Edits to a Nanobody Interface on a Nuclease Domain

A site that mixes charged, polar and nonpolar groups asks a binder to cover greasy surface while replacing the hydrogen bonds that neighbouring groups make with water. The target here, a Phage-Barnase-EndoU-ColicinE5/D-RelE like nuclease 2 domain-containing protein, poses this problem with arginines, a histidine, an acidic loop and hydrophobic strand residues. The binder is a nanobody of 125 residues. All structures and binding outcomes below are computed, not measured.

Target sequence: MRRLSDYADRDIRLTDERLEHIEQRSEMKGQIDRIEETLQKPDDIRKSEQDEDVFLYYRQYDETRVTEKYLLVVVKIGVDSPFVITAFYTDRIKSGTVVDVE

Starting nanobody: QVQLQESGGGLVQAGGSLRLSCAASGGTSSINIMGWFRQAPGKEREFVAASNKSYDMTYYADSVRGRFTISRDNAKNTVYLEMNSLKPEDTAVYYCAAGTDEDVVEVSEEDFDFWGQGTQVTVSS

Co-folded model of the target and the binder:
């Protein structure tokens, strides 16, 4: 298990089971540093419209192993022990309430 | 090949409760997201609730949050919708739906590949 931090210095868990799921996509193998970078320095954060504890962190990357250029990291926050739900590359920023990053 | 069978619909008075069930059969090992949509006469079909098998996540429309509870029995490939504090505006045909996408983050109709025939829920005033 790894402990990552986000832009607000929250302790975000990335469990071995979650990482194994994320790495089922071949382009996500070896991307833990980018997952943490996205949490620490996101370009855009959205609050989920369907689960109030879920936040979508996006960061654009110029080079990926796919055509998609945004890394999306999905995190459950507002629980005792925040954690990474999943992460993958995407071309779309989903709708949701914009969260200001400072 | 996946088939969905809803049950538990019916007539209930306002303030009452119902429990809907949806059992999946045929090719079910690929199913990851299961949930419920509803359609009232003259309205577009709208999302109600969903459950993701791979994550401990549940999804609710604002109109039902706090009143409806979705749950899932993965061993039976069955999803349940506990509907409490029912209102006349909850009257609709409720459709079970299922999809194979493992990374549904925000639910929309495009995330569901298989649909049930629907079960009528009628809430009298």

Numbering runs sequentially along each chain, not by an antibody scheme. In the starting model, the binder's CDR2 loop meets target Arg18, His21 and Ile85, its CDR3 loop reaches target Arg25 and Phe88, and its framework contacts target Gln50. Each design is made from, and compared with, the best design so far.

If Met57→Trp is made in CDR2, predicted binding is comparable. Methionine touches only target Ile85, whereas the indole also reaches Asp51, Val54 and Val74. The wider coverage brings no clear advantage, and the starting design is retained.

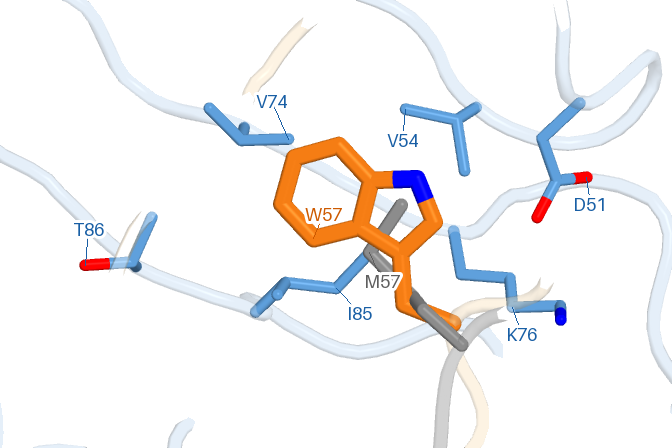
Met57→Trp near target Asp51, Val54, Val74 and Ile85, with the old side chain gray, the new one orange and target residues blue. Here and below, any dashes link polar atoms that lie close in one sampled model; the text counts only contacts that most of the models share.

The modelled grip of the Met57→Trp/Thr58→Leu/Phe112→Ile design tightens. Tryptophan again spreads across the target's strands. Binder residue 58 only grazes target Gln50 and Asp51 in either form, and residue 112 in CDR3 makes no lasting contact, although binder Glu102 gains a hydrogen bond to target His21. The contacts do not single out a responsible edit, and all three are carried forward.

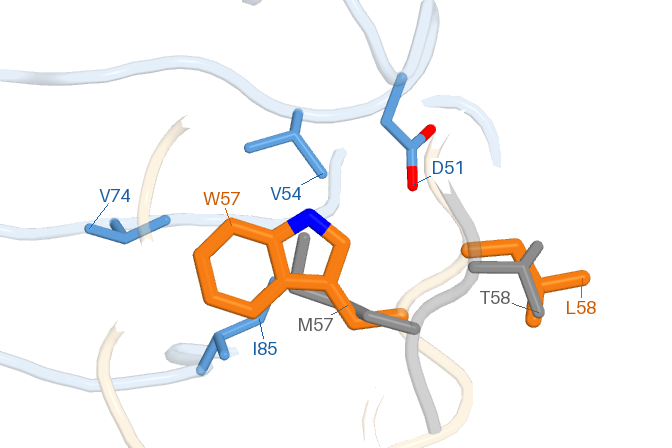
Met57→Trp/Thr58→Leu beside target Asp51, Val54, Val74 and Ile85.

Tyr55→Gln, in CDR2, is predicted to be affinity-enhancing. Tyrosine hydrogen-bonds to target Arg18 and His21 and rests against Ile85, while glutamine holds no stable contact. Binder Asp56, however, now meets target Phe83, and binder Trp57 reaches target Leu56, so removing the ring may let its neighbours settle better. This becomes the best design so far.

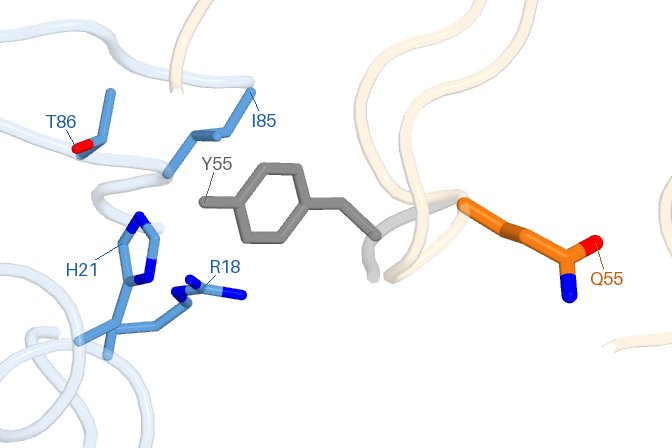
Tyr55→Gln with target Arg18, His21, Ile85 and Thr86.

Per the model, Glu106→Ala in CDR3 probably impairs recognition. Glutamate lies against target Gln50, close to the like charge of Glu49. Alanine removes that charge but scarcely reaches Gln50, and binder Asp103 loses its hydrogen bond to target His21. The losses apparently outweigh any relief from repulsion, and the edit is dropped.

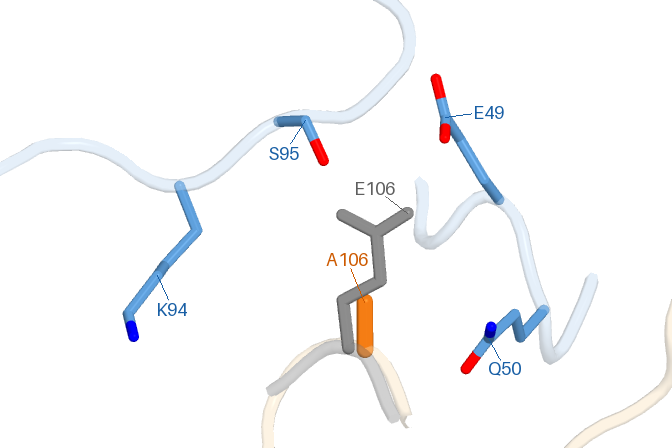
Glu106→Ala near target Glu49, Gln50 and Lys94.

Once Trp57→Met/Leu58→Glu is introduced, the computed interaction weakens greatly. Methionine keeps only the contact with target Ile85, and the backbone hydrogen bond that binder Leu58 by now makes to target Asp51 disappears. A carboxylate beside that aspartate may be repelled, but this design cannot separate the edits. Neither is kept.

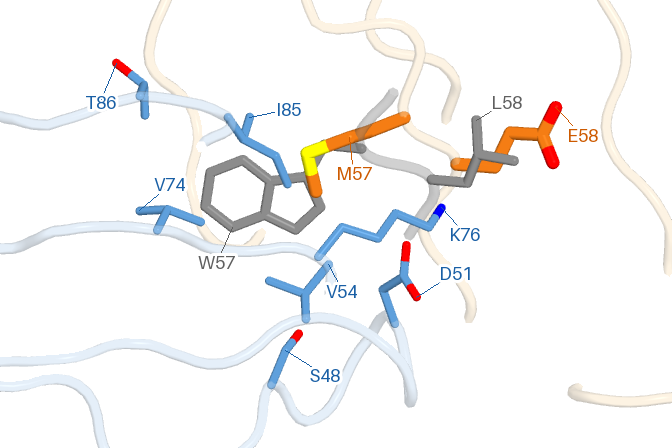
Trp57→Met/Leu58→Glu with target Asp51, Val54, Val74 and Ile85.

If Asp56→Gly is made in CDR2, binding is expected to be far poorer. Aspartate forms a salt bridge with target Arg18, bonds through the backbone to Lys76, and lies against Phe83 and Ile85. The glycine design cannot be placed reliably, so lost charge pairing and a more flexible loop are only plausible explanations. Aspartate stays.

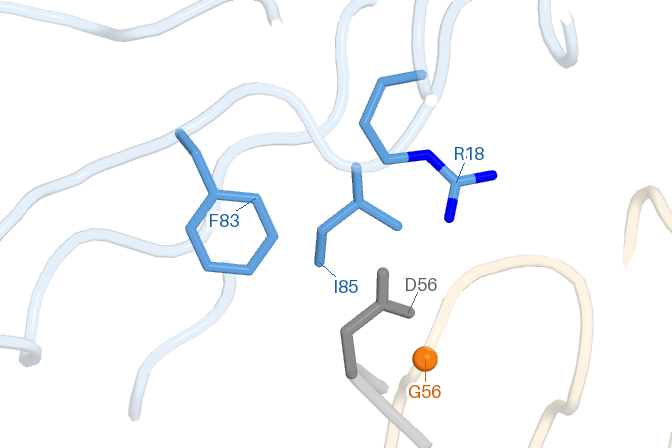
Asp56→Gly laid onto the earlier design's pose, near target Arg18, Phe83 and Ile85.

The predicted grip of the Asp103→Leu/Val105→Leu design loosens sharply. In CDR3, Asp103 pairs with target Arg25 and hydrogen-bonds to His21 and Thr86, while binder Val105 touches target Leu56 and Lys94. Leucine cannot supply the aspartate's polar bonds, but no trustworthy pose shows the effect of either edit, and both are discarded.

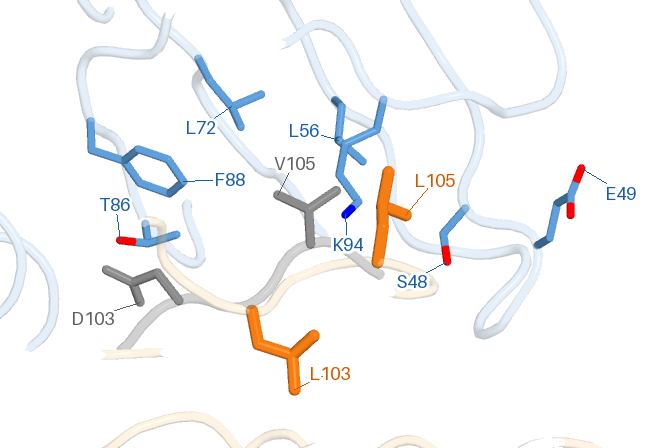
Asp103→Leu/Val105→Leu with target Leu56, Thr86, Phe88 and Lys94.

Tyr59→Trp/Glu102→Lys/Asp103→Asn is computed to be affinity-reducing. Either ring at CDR2 position 59 rests on target Gln50, and the new lysine in CDR3 adds a backbone hydrogen bond to target Arg25. Asparagine still hydrogen-bonds to that arginine but gives up the salt bridge and the bonds to target His21 and Thr86. The missing charge is a possible cause, though not an isolated one, and the edits are dropped.

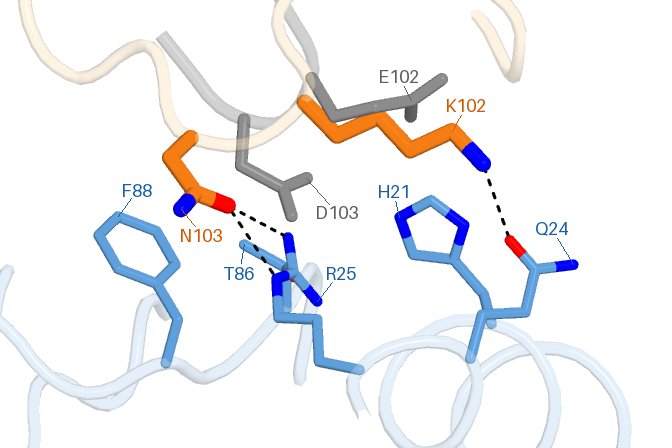
Glu102→Lys/Asp103→Asn near target His21, Arg25, Thr86 and Phe88.

According to the model, Trp57→Ile probably leaves recognition intact. Isoleucine retains target Asp51 and Ile85 while releasing Val54, Leu56 and Val74, and binder Glu102 and Glu106 gain hydrogen bonds to target His21 and Ser48, respectively. The indole's reach seems dispensable, but the best design so far is unchanged.

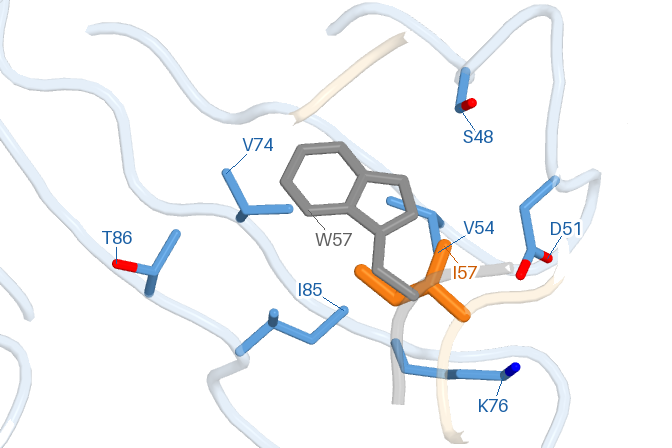
Trp57→Ile beside target Asp51, Val54, Val74 and Ile85.

Once Leu58→Thr/Asp103→Ser is introduced, the modelled interaction weakens markedly. Threonine loses the backbone bond to target Asp51. Serine hydrogen-bonds to target Arg25, but lacks the charge and no longer reaches His21 or Thr86. Both binder loops are disturbed, so either edit could contribute, and neither is retained.

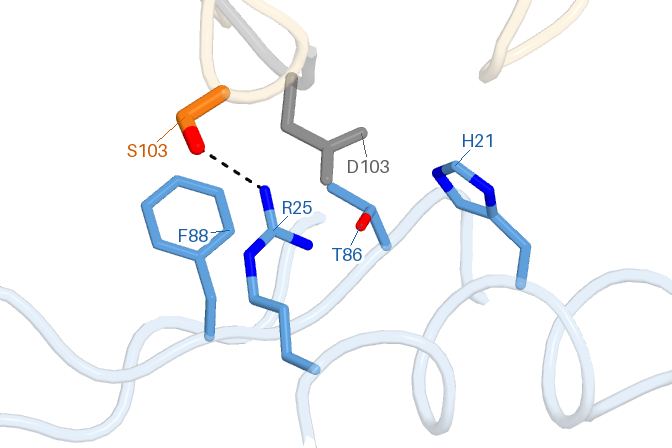
Asp103→Ser with target His21, Arg25, Thr86 and Phe88.

If Asp56→Met/Glu106→Lys is made, predicted binding is much poorer. Lysine turns the like-charge encounter with target Glu49 into a salt bridge. Methionine, however, merely lies against target Glu17 and Arg18, without the aspartate's salt bridge or its backbone bond to Lys76. The new ion pair seems unable to offset the losses, and the design is set aside.

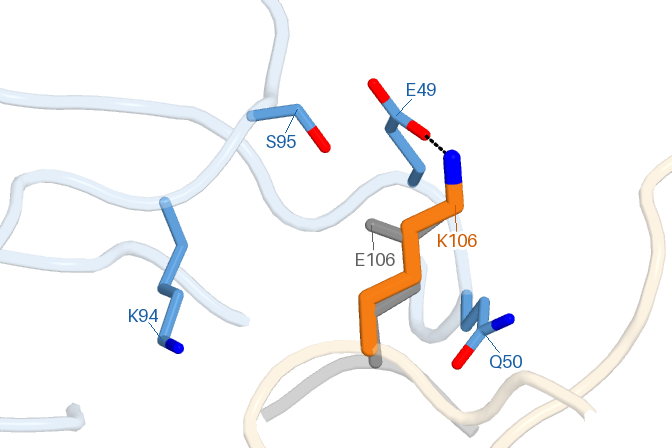
Glu106→Lys near target Glu49, Gln50 and Lys94.

The computed grip of the Tyr59→Lys/Glu102→Leu design loosens greatly. Lysine keeps the contact with target Gln50 and adds a salt bridge to Asp51, while leucine loses the glutamate's faint touch on target His21 and Arg25. Binder Asp56 and Trp57 also shed contacts, suggesting that CDR2 sits less well despite the added pairing. Neither edit is kept.

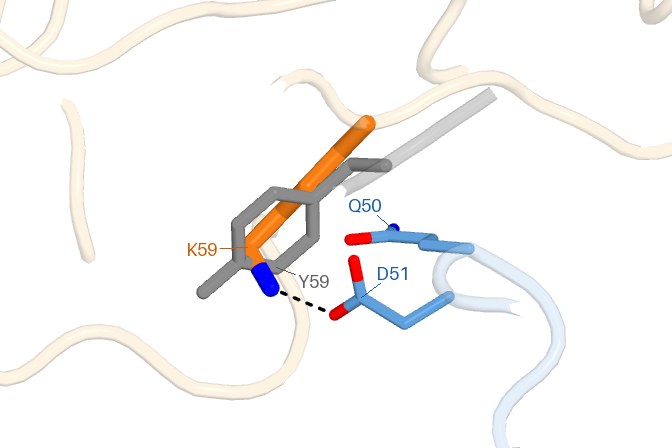
Tyr59→Lys beside target Gln50 and Asp51.

Trp57→Met/Glu110→Ser is predicted to be affinity-neutral. Methionine covers just target Val54 and Ile85, and serine in CDR3 gives up only a marginal contact with target Lys94. The best design so far stands. Tolerance of methionine here points toward Leu58→Glu as the costly part of the earlier Trp57→Met/Leu58→Glu design.

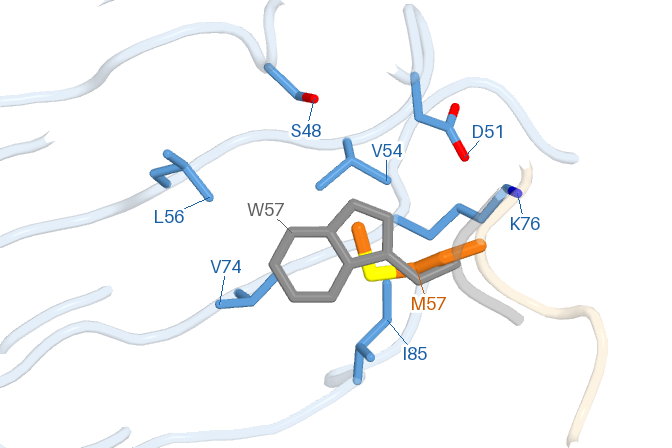
Trp57→Met with target Asp51, Val54, Leu56, Val74 and Ile85.

Per the model, Ser54→Ala/Trp57→Val probably enhances recognition. Residue 54 of CDR2 only brushes target Arg18 before and after, and valine keeps target Asp51 and Ile85. Binder Glu102 gains a hydrogen bond to target His21, and binder Val105 meets target Phe88. A smaller residue 57 might help CDR3 settle, but isoleucine makes similar contacts without a gain, so valine alone cannot be credited. Both edits are carried forward.

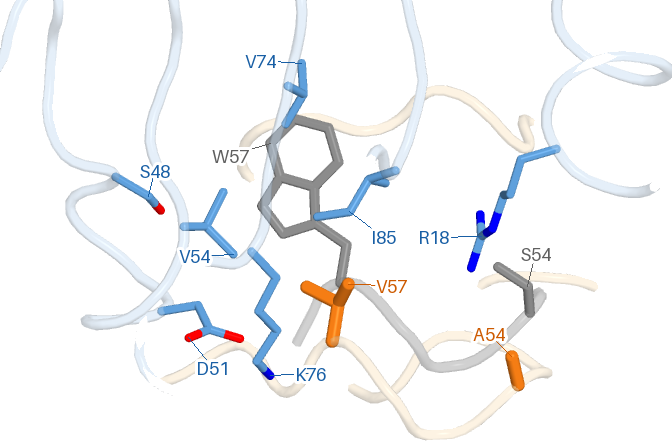
Ser54→Ala/Trp57→Val near target Arg18, Asp51, Val74 and Ile85.

Once Asp103→Leu/Val105→Leu is introduced into this newer background, the predicted interaction again weakens severely. Binder Leu103 touches target Arg25 and Thr86 without any of the aspartate's polar bonds. Binder Leu105 exchanges target Leu56 and Phe88 for Val74. Covering polar groups without bonding to them is probably costly, although the extra bulk at 105 may also matter. The pair is discarded.

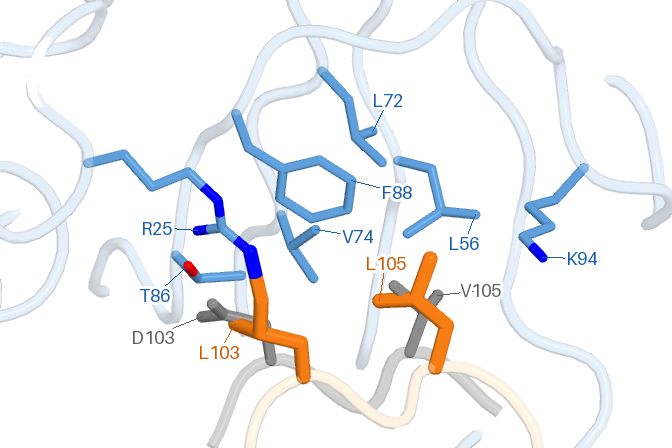
Asp103→Leu/Val105→Leu with target Arg25, Leu56, Val74, Thr86 and Phe88.

If Gln55→Asn is made, binding is expected to be comparable. Neither amide engages the target consistently, which fits the indifference to side-chain length. Glutamine stays.

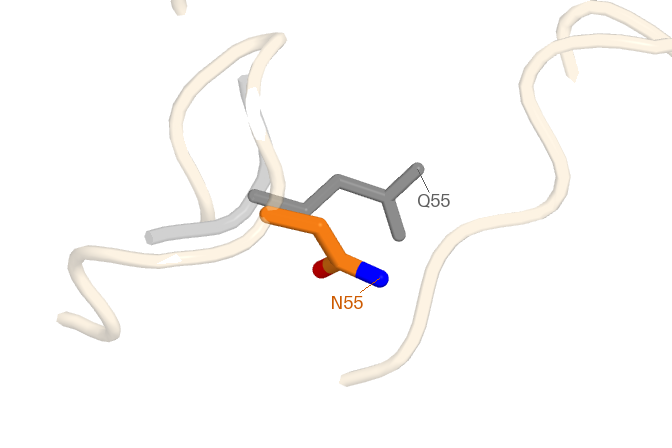
Gln55→Asn, with no target residue close enough to be drawn.

The modelled grip of the Leu58→Glu design loosens drastically, and the edit is dropped. Leucine bonds through the backbone to target Asp51, whereas the glutamate design has no dependable pose. This edit is therefore damaging on its own, perhaps partly through repulsion by the target's acidic loop.

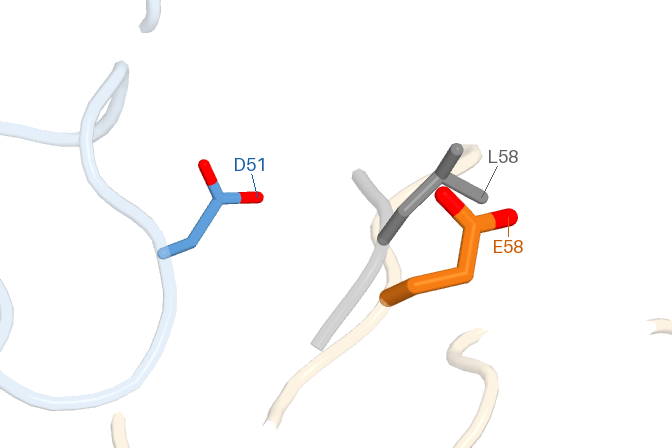
Leu58→Glu beside target Asp51.

Leu58→Thr, a return to the starting residue, is computed to be strongly affinity-reducing. The backbone bond to target Asp51 is lost, binder Asp56 releases target Lys76 and Phe83, and binder Val57 leaves target Ile85. Since threonine is neutral, repulsion cannot be the whole explanation at this position. Leucine, which is retained, more likely supports a CDR2 shape that presents these contacts together.

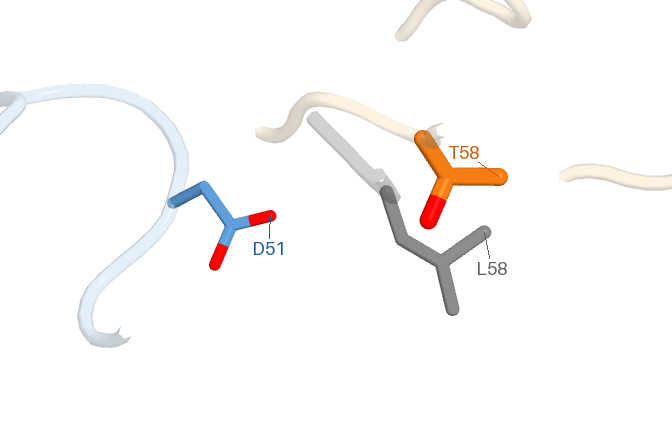
Leu58→Thr beside target Asp51.

The best design overall carries Ser54→Ala/Tyr55→Gln/Met57→Val/Thr58→Leu/Phe112→Ile. It is predicted to bind far better than the start, with moderate confidence in the modelled interface.

Final nanobody: QVQLQESGGGLVQAGGSLRLSCAASGGTSSINIMGWFRQAPGKEREFVAASNKAQDVLYYADSVRGRFTISRDNAKNTVYLEMNSLKPEDTAVYYCAAGTDEDVVEVSEEDIDFWGQGTQVTVSS

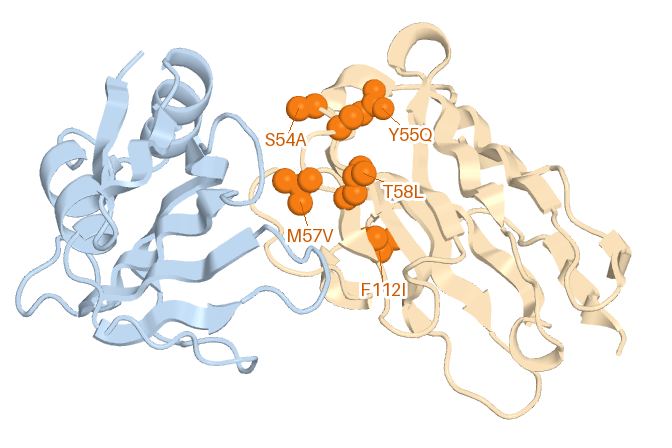
The whole final complex, with the target pale blue, the binder pale orange and side chains that differ from the start as orange spheres.

The predictions favor a binder that answers the target's arginines with carboxylates: binder Asp56 against target Arg18, and binder Asp103 against target Arg25, His21 and Thr86, although position 103 is only ever edited alongside others. They favor leucine at binder position 58, with its backbone bond to target Asp51, and a nonpolar residue at 57 over target Ile85, where valine is large enough. At binder position 55, glutamine is preferred to tyrosine and asparagine does about as well. Around target Gln50, the final interface rests on binder Phe47, Tyr59, Tyr60, Arg65, Glu106 and Val107, while binder Val105 covers target Leu56 and Phe88.

In the binder, the predictions disfavor glycine at 56, glutamate or threonine at 58, alanine at 106, and every tested combination that removes Asp103. Lysines at 59 or 106 form salt bridges with the target's acidic loop, yet the designs containing them are predicted to bind far worse, so a new ion pair should be weighed against the contacts lost around it.